The target is the ATP synthase epsilon chain from an unclassified Hyphomicrobiales bacterium. The site lies mainly on its C-terminal helices, which mix hydrophobic and charged side chains, and extends onto nearby strands and loops.

Target sequence: MATFQFELVSPDQLLYSAEVESVVVPGTEGEFTVLPNHAAVVTSLRNGGVILVNGAESSKEFAVFGGIAEVTNSSLTILAERTTPLKDVTTEVLDKDILTAQTYLEAARNEDEKRVLSEKIAQLEEFRHVVASRHAS

Starting antibody Fv: VH: EVQLVQSGAEVKKPGSSVKVSCKASGYFAMMFSIHWVRQAPGQGLEWIGEIDLEKGVTKYNQKFKDRATLTVDKSTSTAYMELSSLRSEDTAVYYCARTFLGFSHRGFDVWGQGTLVTVSS VL: DIQMTQSPSSVSASVGDRVTITCKASQSISDYLAWYQQKPGKSPKLLIYKASNLASGVPSRFSDSGSGTDFTLTISSLQPEDFATYFCQQTYSDLATFGGGTKVEIK

The predicted pose of the binder on its target:
């Protein structure tokens, strides 16, 4: 099976690097699949999109929030602002954590704490929507 | 139901290093800080340090600053604690524990099962 | 560093007894105190955070009183499952410190 080099990079580390068979990329203009010898393209990523990586032995899924994808004829690089693997994540876990975070917000000590908690709650809710949409089948 | 699952027990010689892992289920790298705490046999709890998993920012107890290294692998949702130049007094159960959203003033709400590290000749 | 002094180091008690454990901080920590329960061979379990807040699933027989430097954990009516070691922790500073622990034993 033909392969190409895929890298998934966050600001602080390389998250995934391997020769892979295909990657489904959640571009802002629409989802597309990268195969070996794909035409060059640079695109923004849809917030809350899912990257599906198909390797020789397994597949992996990552949620992404912010970023770009750069495709060449031999490689794909995704620069993600925030990303996380989707394995073993459920809406039940997220709902409990969202509720806990809301309780923390109610008890926040000052405006800086309120701002951070509001931002984190929004991120959790975005992620919950991603997880829920994958489990809707 | 976030769980923290730690690597298994280790037996080490003085002068060597140990690296203990702490794997979280779910969206680990986005929302948690992981703390490392040890407990020598029959003793109390001693804080080693903390790592913010989103940004990788670390804080250390000065006692351990020169010997402990905290890291994270976001792709596997796994935190690591490495302790070098081991001595017999480093024999302890090592725990990882989380603070949700990095708010340590709310206590450590989830703990790993602990990893026994035994340092002996 | 904020030093946490716990007393007593152990207490013998019977089921139904009222048990109190004290924790003293070397400087004011406002109400930023947590309490943990640890059974032999197990990891600690959070009981109380920010002095007066029971963690999820913790029975109402557990309570905390105090602020500033002096705190007391109270078990109003000791149950068989409460025989354990208890630790306080200040959560005021970034450098977490714990009390020395109090072992609650069956009489």
């Amino acid at each position: 099976m033909a392969t190409f080099q895929f890298e998934l990079v966050s600001p602080d580390q390389l998250l995934y690097s391997a020769e892979v068979e295909s990657v489904v990329v959640p571009g802002t203009e629409g989802e597309f699949t990268v195969l070996p010898n794909h035409a060059a393209v640079v695109t923004s990523l849809r917030n809350g999109g899912v990257i599906l990586v198909n390797g020789a032995e397994s597949s992996k899924e990552f949620a992404v929030f912010g970023g770009i994808a750069e495709v060449t004829n031999s490689s794909l690089t995704i620069l993600a602002e925030r990303t996380t693997p989707l394995k073993d994540v459920t809406t039940e876990v997220l709902d409990k954590d969202i509720l806990t975070a809301q309780t923390y917000l109610e008890a926040a000590r000052n405006e800086d704490e309120k701002r951070v908690l509001s931002e984190k709650i929004a991120q959790l809710e975005e992620f919950r929507h991603v997880v829920a949409s994958r489990h809707a089948s | 139901e976030v769980q923290l699952v730690q690597s298994g027990a280790e037996v080490k010689k003085p002068g060597s290093s140990v690296k203990v892992s702490c794997k979280a289920s779910g969206y680990f790298a986005m929302m948690f800080s992981i703390h490392w705490v040890r407990q020598a046999p029959g003793q109390g709890l001693e804080w080693i340090g903390e790592i913010d998993l989103e940004k990788g920012v670390t804080k250390y107890n000065q006692k351990f600053k020169d010997r402990a290294t905290l890291t994270v692998d976001k792709s596997t949702s796994t935190a690591y604690m490495e302790l070098s130049s081991l001595r017999s007094e480093d024999t302890a159960v090592y725990y990882c524990a989380r603070t949700f959203l990095g708010f340590s003033h709310r206590g450590f709400d989830v703990w790993g099962q602990g990893t026994l590290v035994t340092v002996s000749s | 560093d904020i030093q946490m002094t716990q007393s007593p180091s152990s207490v013998s008690a019977s089921v139904g007894d009222r048990v109190t454990i004290t924790c003293k901080a070397s400087q004011s920590i406002s109400d930023y105190l947590a309490w943990y329960q640890q059974k032999p061979g197990k990891s600690p379990k959070l009981l109380i955070y920010k002095a007066s807040n029971l963690a999820s699933g913790v029975p109402s027989r557990f309570s905390d009183s105090g602020s500033g430097t002096d705190f007391t954990l109270t078990i109003s009516s000791l149950q068989p499952e409460d025989f354990a070691t208890y630790f306080c922790q200040q959560t005021y500073s970034d450098l977490a410190t714990f009390g020395g622990g109090t072992k609650v034993e069956i009489k």

All structures and all gains or losses in binding here come from computation, not experiment. Numbering is sequential along each chain. Binder residues carry the label VH or VL, and unlabelled residues belong to the target. Each mutant is made from and compared with the working design, the best so far.

## Mutant 1

What do VH R98K and VH F100Y do to the starting design?

Result: The mutant comes out behind in the prediction and is set aside. VH Phe100 had rested against Asp97, Thr100, Ala101 and Tyr104, while VH Arg98 grazed Asp97. An added hydroxyl may suit that patch poorly, but the mutant cannot be placed reliably, so the cause stays open.

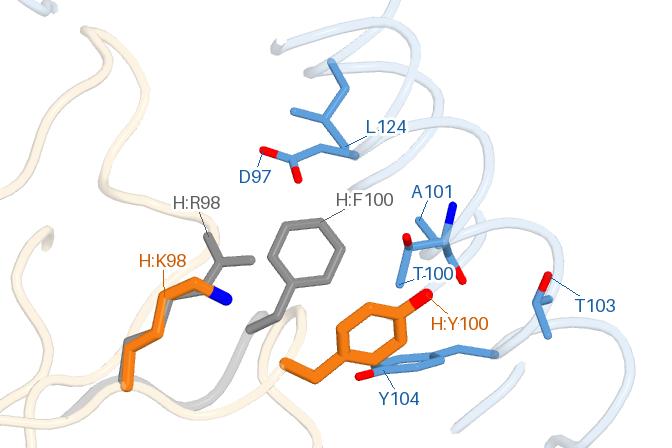
VH F100Y and VH R98K laid onto the earlier pose, with old side chains gray, new ones orange and target residues, including Asp97 and Tyr104, blue. Here and below, any dashes link polar atoms that lie close in one sampled model; the text follows the consensus of the predictions, so the two can differ.

## Mutant 2

How does VH G56D, in CDR-H2, fare?

Result: It is a far better predicted binder and becomes the working design. VH Gly56 only brushed Asp12, and the aspartate puts a like charge beside it. Elsewhere, VL Tyr49 gains contact with Tyr104 and VH Phe100 leaves Ala101. These contacts do not explain so large a gain.

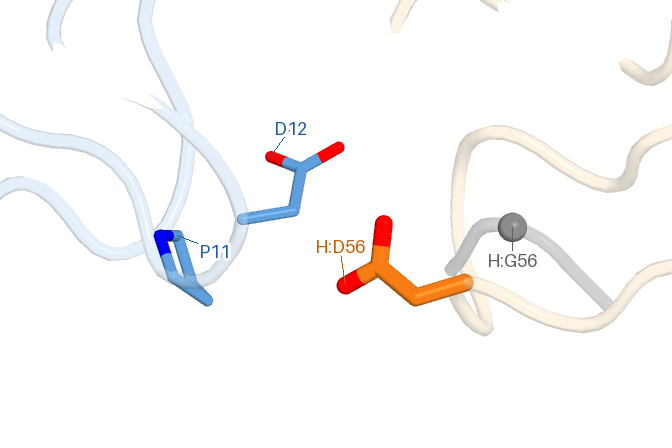
VH G56D with target Pro11 and Asp12.

## Mutant 3

What happens when VH R98K is paired with VL N53L?

Result: The prediction puts the pair behind, so neither stays. In the working design VH Arg98 forms a salt bridge with Asp97, and VL Asn53 lightly touches Ala107. Neither replacement holds a steady contact. Lysine keeps the charge but may lack the reach and hydrogen-bonding geometry of arginine.

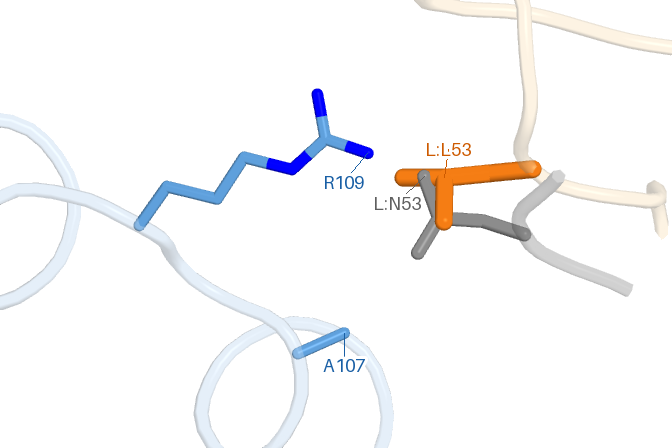
VL N53L with target Ala107 and Arg109.

## Mutant 4

What follows from VH D109N, which turns a CDR-H3 acid into an amide?

Result: This is a far poorer predicted binder, and the aspartate stays. VH Asp109 made only glancing contact with Thr100 and Tyr104, yet the mutant has no dependable pose. The charge may help shape CDR-H3, since the target contacts alone seem too light to account for the loss.

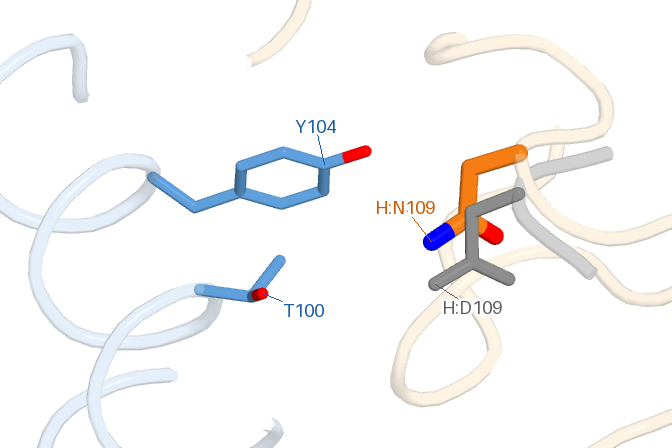
VH D109N with target Thr100 and Tyr104.

## Mutant 5

How do VH M30F and VH L101A perform together?

Result: They come out ahead in the prediction, and both are carried forward. VH Met30 lay against Phe65 and Arg82, and the phenylalanine keeps the Arg82 contact. VH Leu101 touched Ala101, Tyr104, Leu117 and Lys120, whereas the alanine makes a backbone hydrogen bond to Lys120. Neighbouring VH Phe100 now reaches Ala101 and Lys120, so the smaller residue may let the loop settle closer, though neither mutation is tested alone.

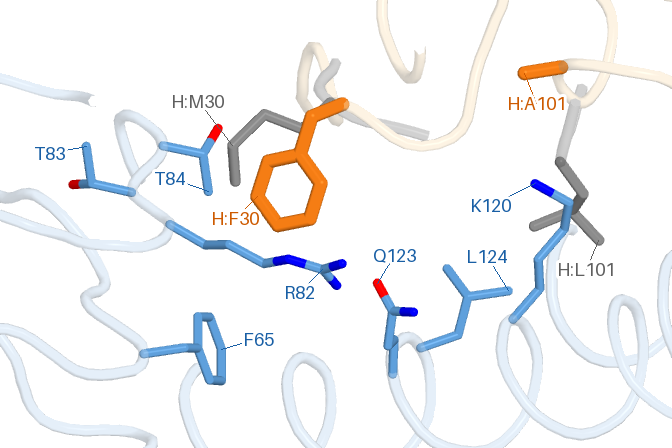
VH M30F and VH L101A with target residues including Phe65, Arg82 and Lys120.

## Mutant 6

What is the effect of VH F32H with VH R98Y?

Result: The mutant is a poorer predicted binder and is dropped. Asp97 loses both its salt bridge with VH Arg98 and its faint contact with VH Phe32. Neither new ring engages the target steadily, and the pose shifts, perhaps because the charge pair helped anchor it.

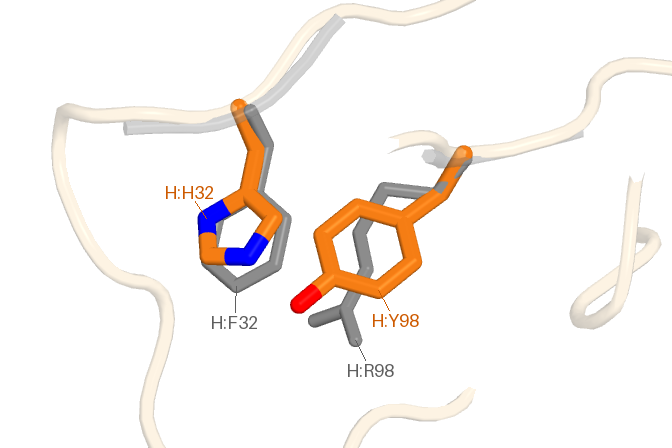
VH R98Y and VH F32H, with the old binder laid onto the new pose.

## Mutant 7

Where do VH R98F and VH R106T leave the design?

Result: It falls far behind in the prediction, so both arginines stay. VH Arg98 had paired with Asp97, while VH Arg106 bridged to Glu113, lay against Tyr104 and hydrogen-bonded to its backbone. Losing both salt bridges is a plausible cause, but there is no trustworthy pose to confirm it.

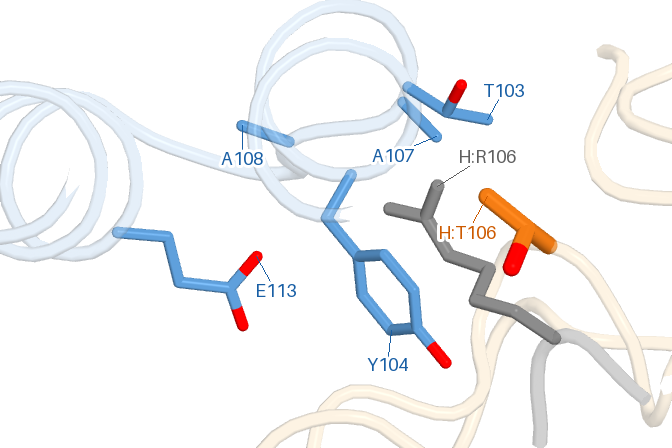
VH R106T with target residues including Tyr104, Ala107 and Glu113.

## Mutant 8

What does the extra hydroxyl of VH F32Y do?

Result: The prediction is about level, and the working design is unchanged. The tyrosine turns a marginal contact with Asp97 into a hydrogen bond. Nearby, VH Phe28 gains packing while VH Tyr27 loses Leu94. The new bond may only repay the cost of taking polar groups out of water.

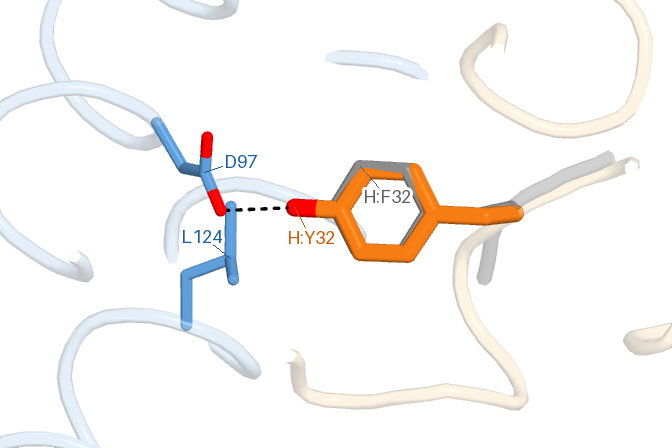
VH F32Y with target Asp97 and Leu124.

## Mutant 9

How does the design respond to VH H105T and VL D31Q?

Result: It becomes a poorer predicted binder, and both are discarded. VH His105 hydrogen-bonded to Glu113, whereas the threonine sits against Ala107 and Arg109. VL Asp31 formed a salt bridge with Arg109, but the glutamine finds no lasting partner. The pose shifts and VH Lys74 loses its bonds to Asp12 and Gln13, suggesting that the disturbance spreads across the site.

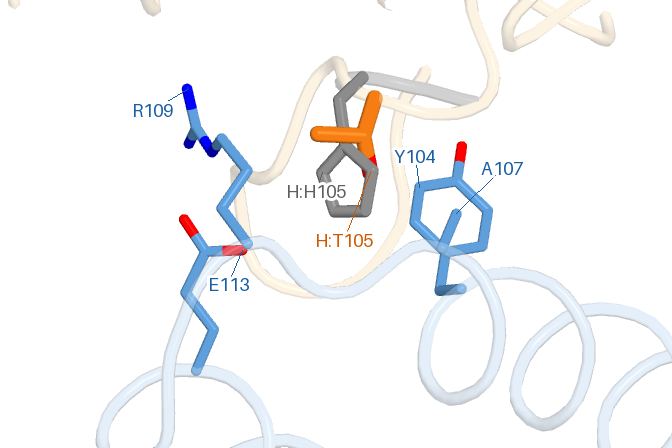
VH H105T with target Tyr104, Ala107, Arg109 and Glu113, the old binder laid onto the new pose.

## Mutant 10

What comes of VH R106V with VL D31W?

Result: This mutant is a better predicted binder and takes over as the working design. The valine keeps the arginine's packing against Tyr104 but gives up its hydrogen bond and Glu113 salt bridge. The tryptophan replaces a salt bridge to Arg109 with packing, as aromatic rings often do well beside arginine. New hydrogen bonds join VH Glu54 to Gln123, VH Asp109 to Tyr104 and VL Tyr32 to Asn110. Together these may outweigh the lost charge pairs.

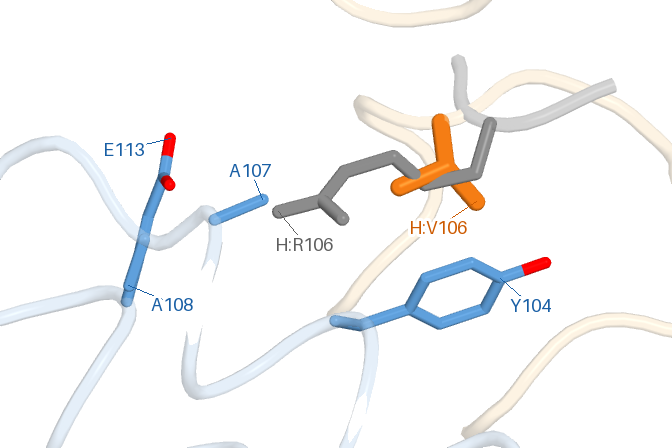
VH R106V with target Tyr104, Ala107, Ala108 and Glu113.

## Mutant 11

What if VH D56G restores the glycine, alongside VL N53K?

Result: Predicted binding is about the same, and neither is adopted. The glycine removes the like charge near Asp12, and the lysine rests on Ala107, which the asparagine only skimmed. Given mutant 2, either the lysine offsets a loss or VH Asp56 matters less by now. The contacts cannot tell which.

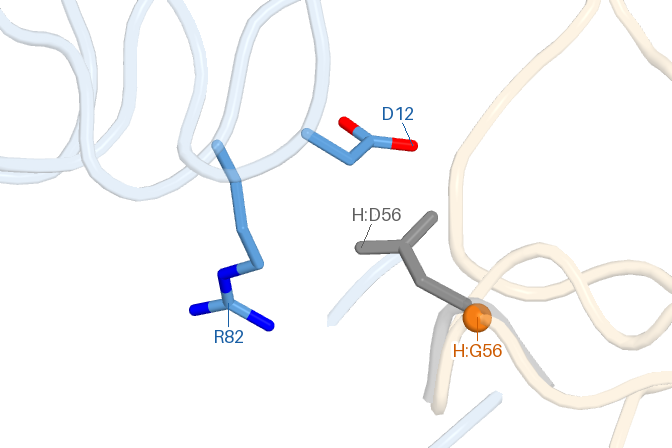
VH D56G with target Asp12 and Arg82.

## Mutant 12

How do VH A101I and VL W31Q compare with the working design?

Result: They come out behind in the prediction and are not kept. The isoleucine loses the alanine's backbone hydrogen bond to Lys120 and hardly meets that residue or Val116. The glutamine retains only a trace of the tryptophan's contact with Arg109. Extra bulk in CDR-H3, loss of the ring, or both could be responsible.

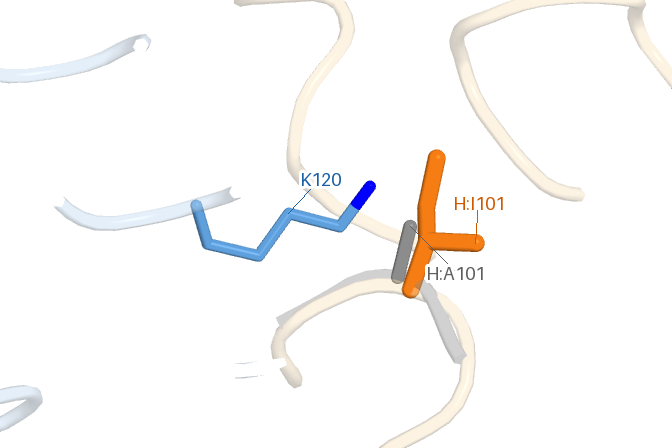
VH A101I with target Lys120.

## Mutant 13

What do VH M31D and the framework mutation VL Y49I bring?

Result: They give a far poorer predicted binder, which is set aside. VH Met31 nestled against Gln123, Leu124 and Phe127, but the aspartate pairs with Arg82 in a shifted pose. The isoleucine touches Thr103 where VL Tyr49 met Tyr104. A charge probably suits the methionine's largely hydrophobic patch badly, although the lost tyrosine may contribute.

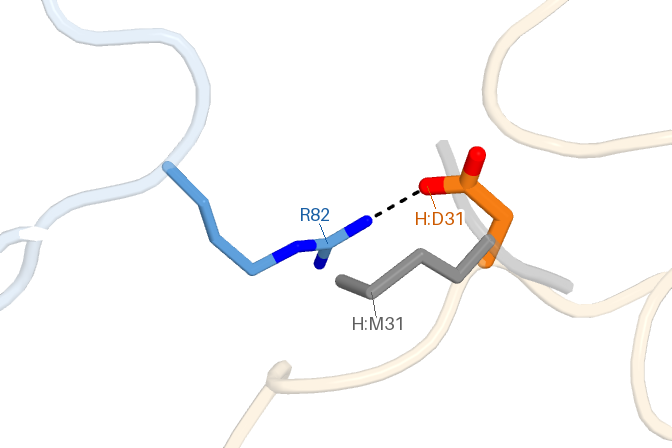
VH M31D with target Arg82, the old binder laid onto the new pose.

## Mutant 14

How does VH G26M, in CDR-H1, turn out?

Result: The prediction places it behind, and the glycine remains. The backbone-to-backbone hydrogen bond from VH Gly26 to Val89 gives way to a backbone bond with Arg82. The pose moves, and VH Tyr27 loses Asp97 and Phe127. Glycine may allow a loop shape that methionine cannot easily adopt.

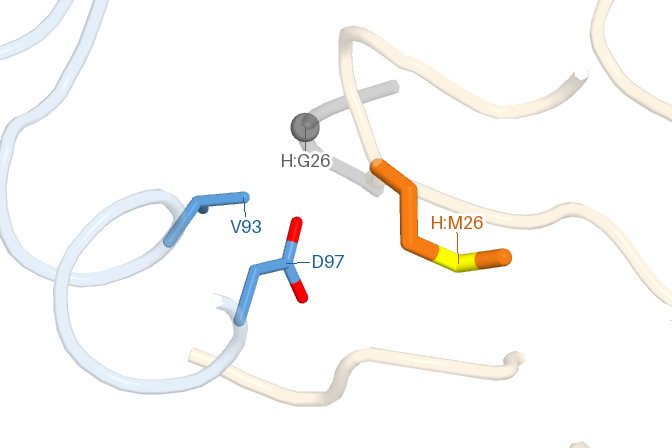
VH G26M with target Val93 and Asp97, the old binder laid onto the new pose.

## Mutant 15

What happens with VL W31Y and VL Y32N, neighbours in CDR-L1?

Result: The mutant roughly ties in the prediction, so the working design stands. The new tyrosine lies against Arg109 as the tryptophan did, while the asparagine loses the hydrogen bonds of VL Tyr32 to Asn110 and Glu113. Those bonds may be dispensable, or offset by new packing from VH Phe100 and VL Lys50.

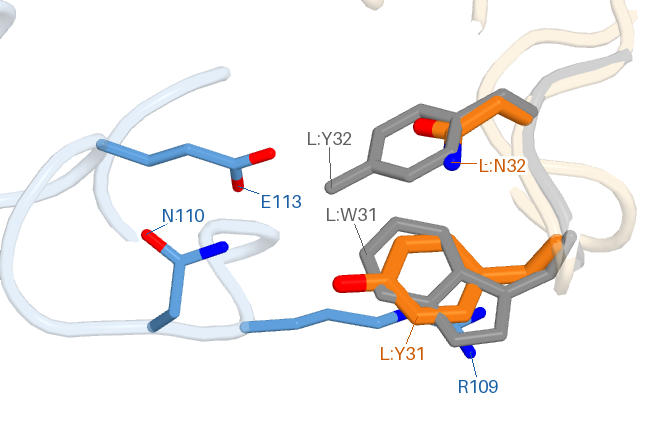
VL W31Y and VL Y32N with target Arg109, Asn110 and Glu113.

## What the target wants

The best design overall is mutant 10, a far better predicted binder than the start. It carries VH M30F, VH G56D, VH L101A, VH R106V and VL D31W.

Final sequences: VH: EVQLVQSGAEVKKPGSSVKVSCKASGYFAFMFSIHWVRQAPGQGLEWIGEIDLEKDVTKYNQKFKDRATLTVDKSTSTAYMELSSLRSEDTAVYYCARTFAGFSHVGFDVWGQGTLVTVSS VL: DIQMTQSPSSVSASVGDRVTITCKASQSISWYLAWYQQKPGKSPKLLIYKASNLASGVPSRFSDSGSGTDFTLTISSLQPEDFATYFCQQTYSDLATFGGGTKVEIK

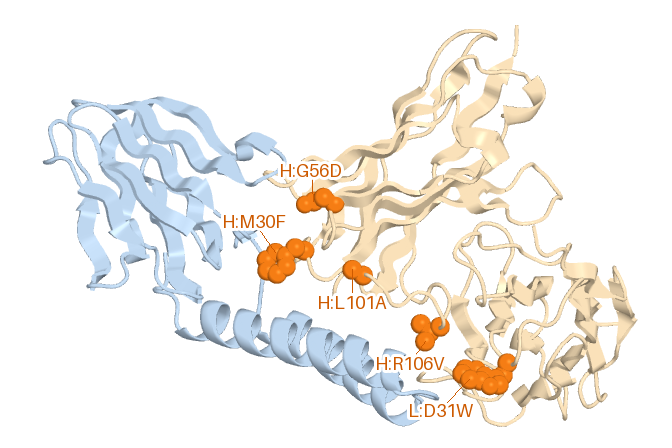
The whole final complex, with the target pale blue, the binder pale orange and side chains that differ from the start as orange spheres.

The predictions favor hydrophobic side chains along the helices. VH Phe100, VH Phe103, VH Val106 and VL Tyr49 gather around Tyr104, while VH Tyr27 and VH Met31 meet Phe127. Salt bridges accompany this packing, including VH Arg98 to Asp97, VH Glu54 to Lys120 and VH Lys74 to Asp12.

Single mutations support glycine at VH 26 and aspartate at VH 109. Aspartate at VH 56 is also favored, though its benefit is unexplained and may depend on context. Paired mutations suggest arginine at VH 98, a small residue at VH 101 and an aromatic ring at VL 31 facing Arg109.

The predictions argue against neutralizing VH Asp109 or enlarging VH Gly26 and, less directly, against replacing VH Arg98, putting an acid at VH 31 or using glutamine at VL 31. They favor keeping the packing and pose intact over simply adding another hydrogen bond or salt bridge.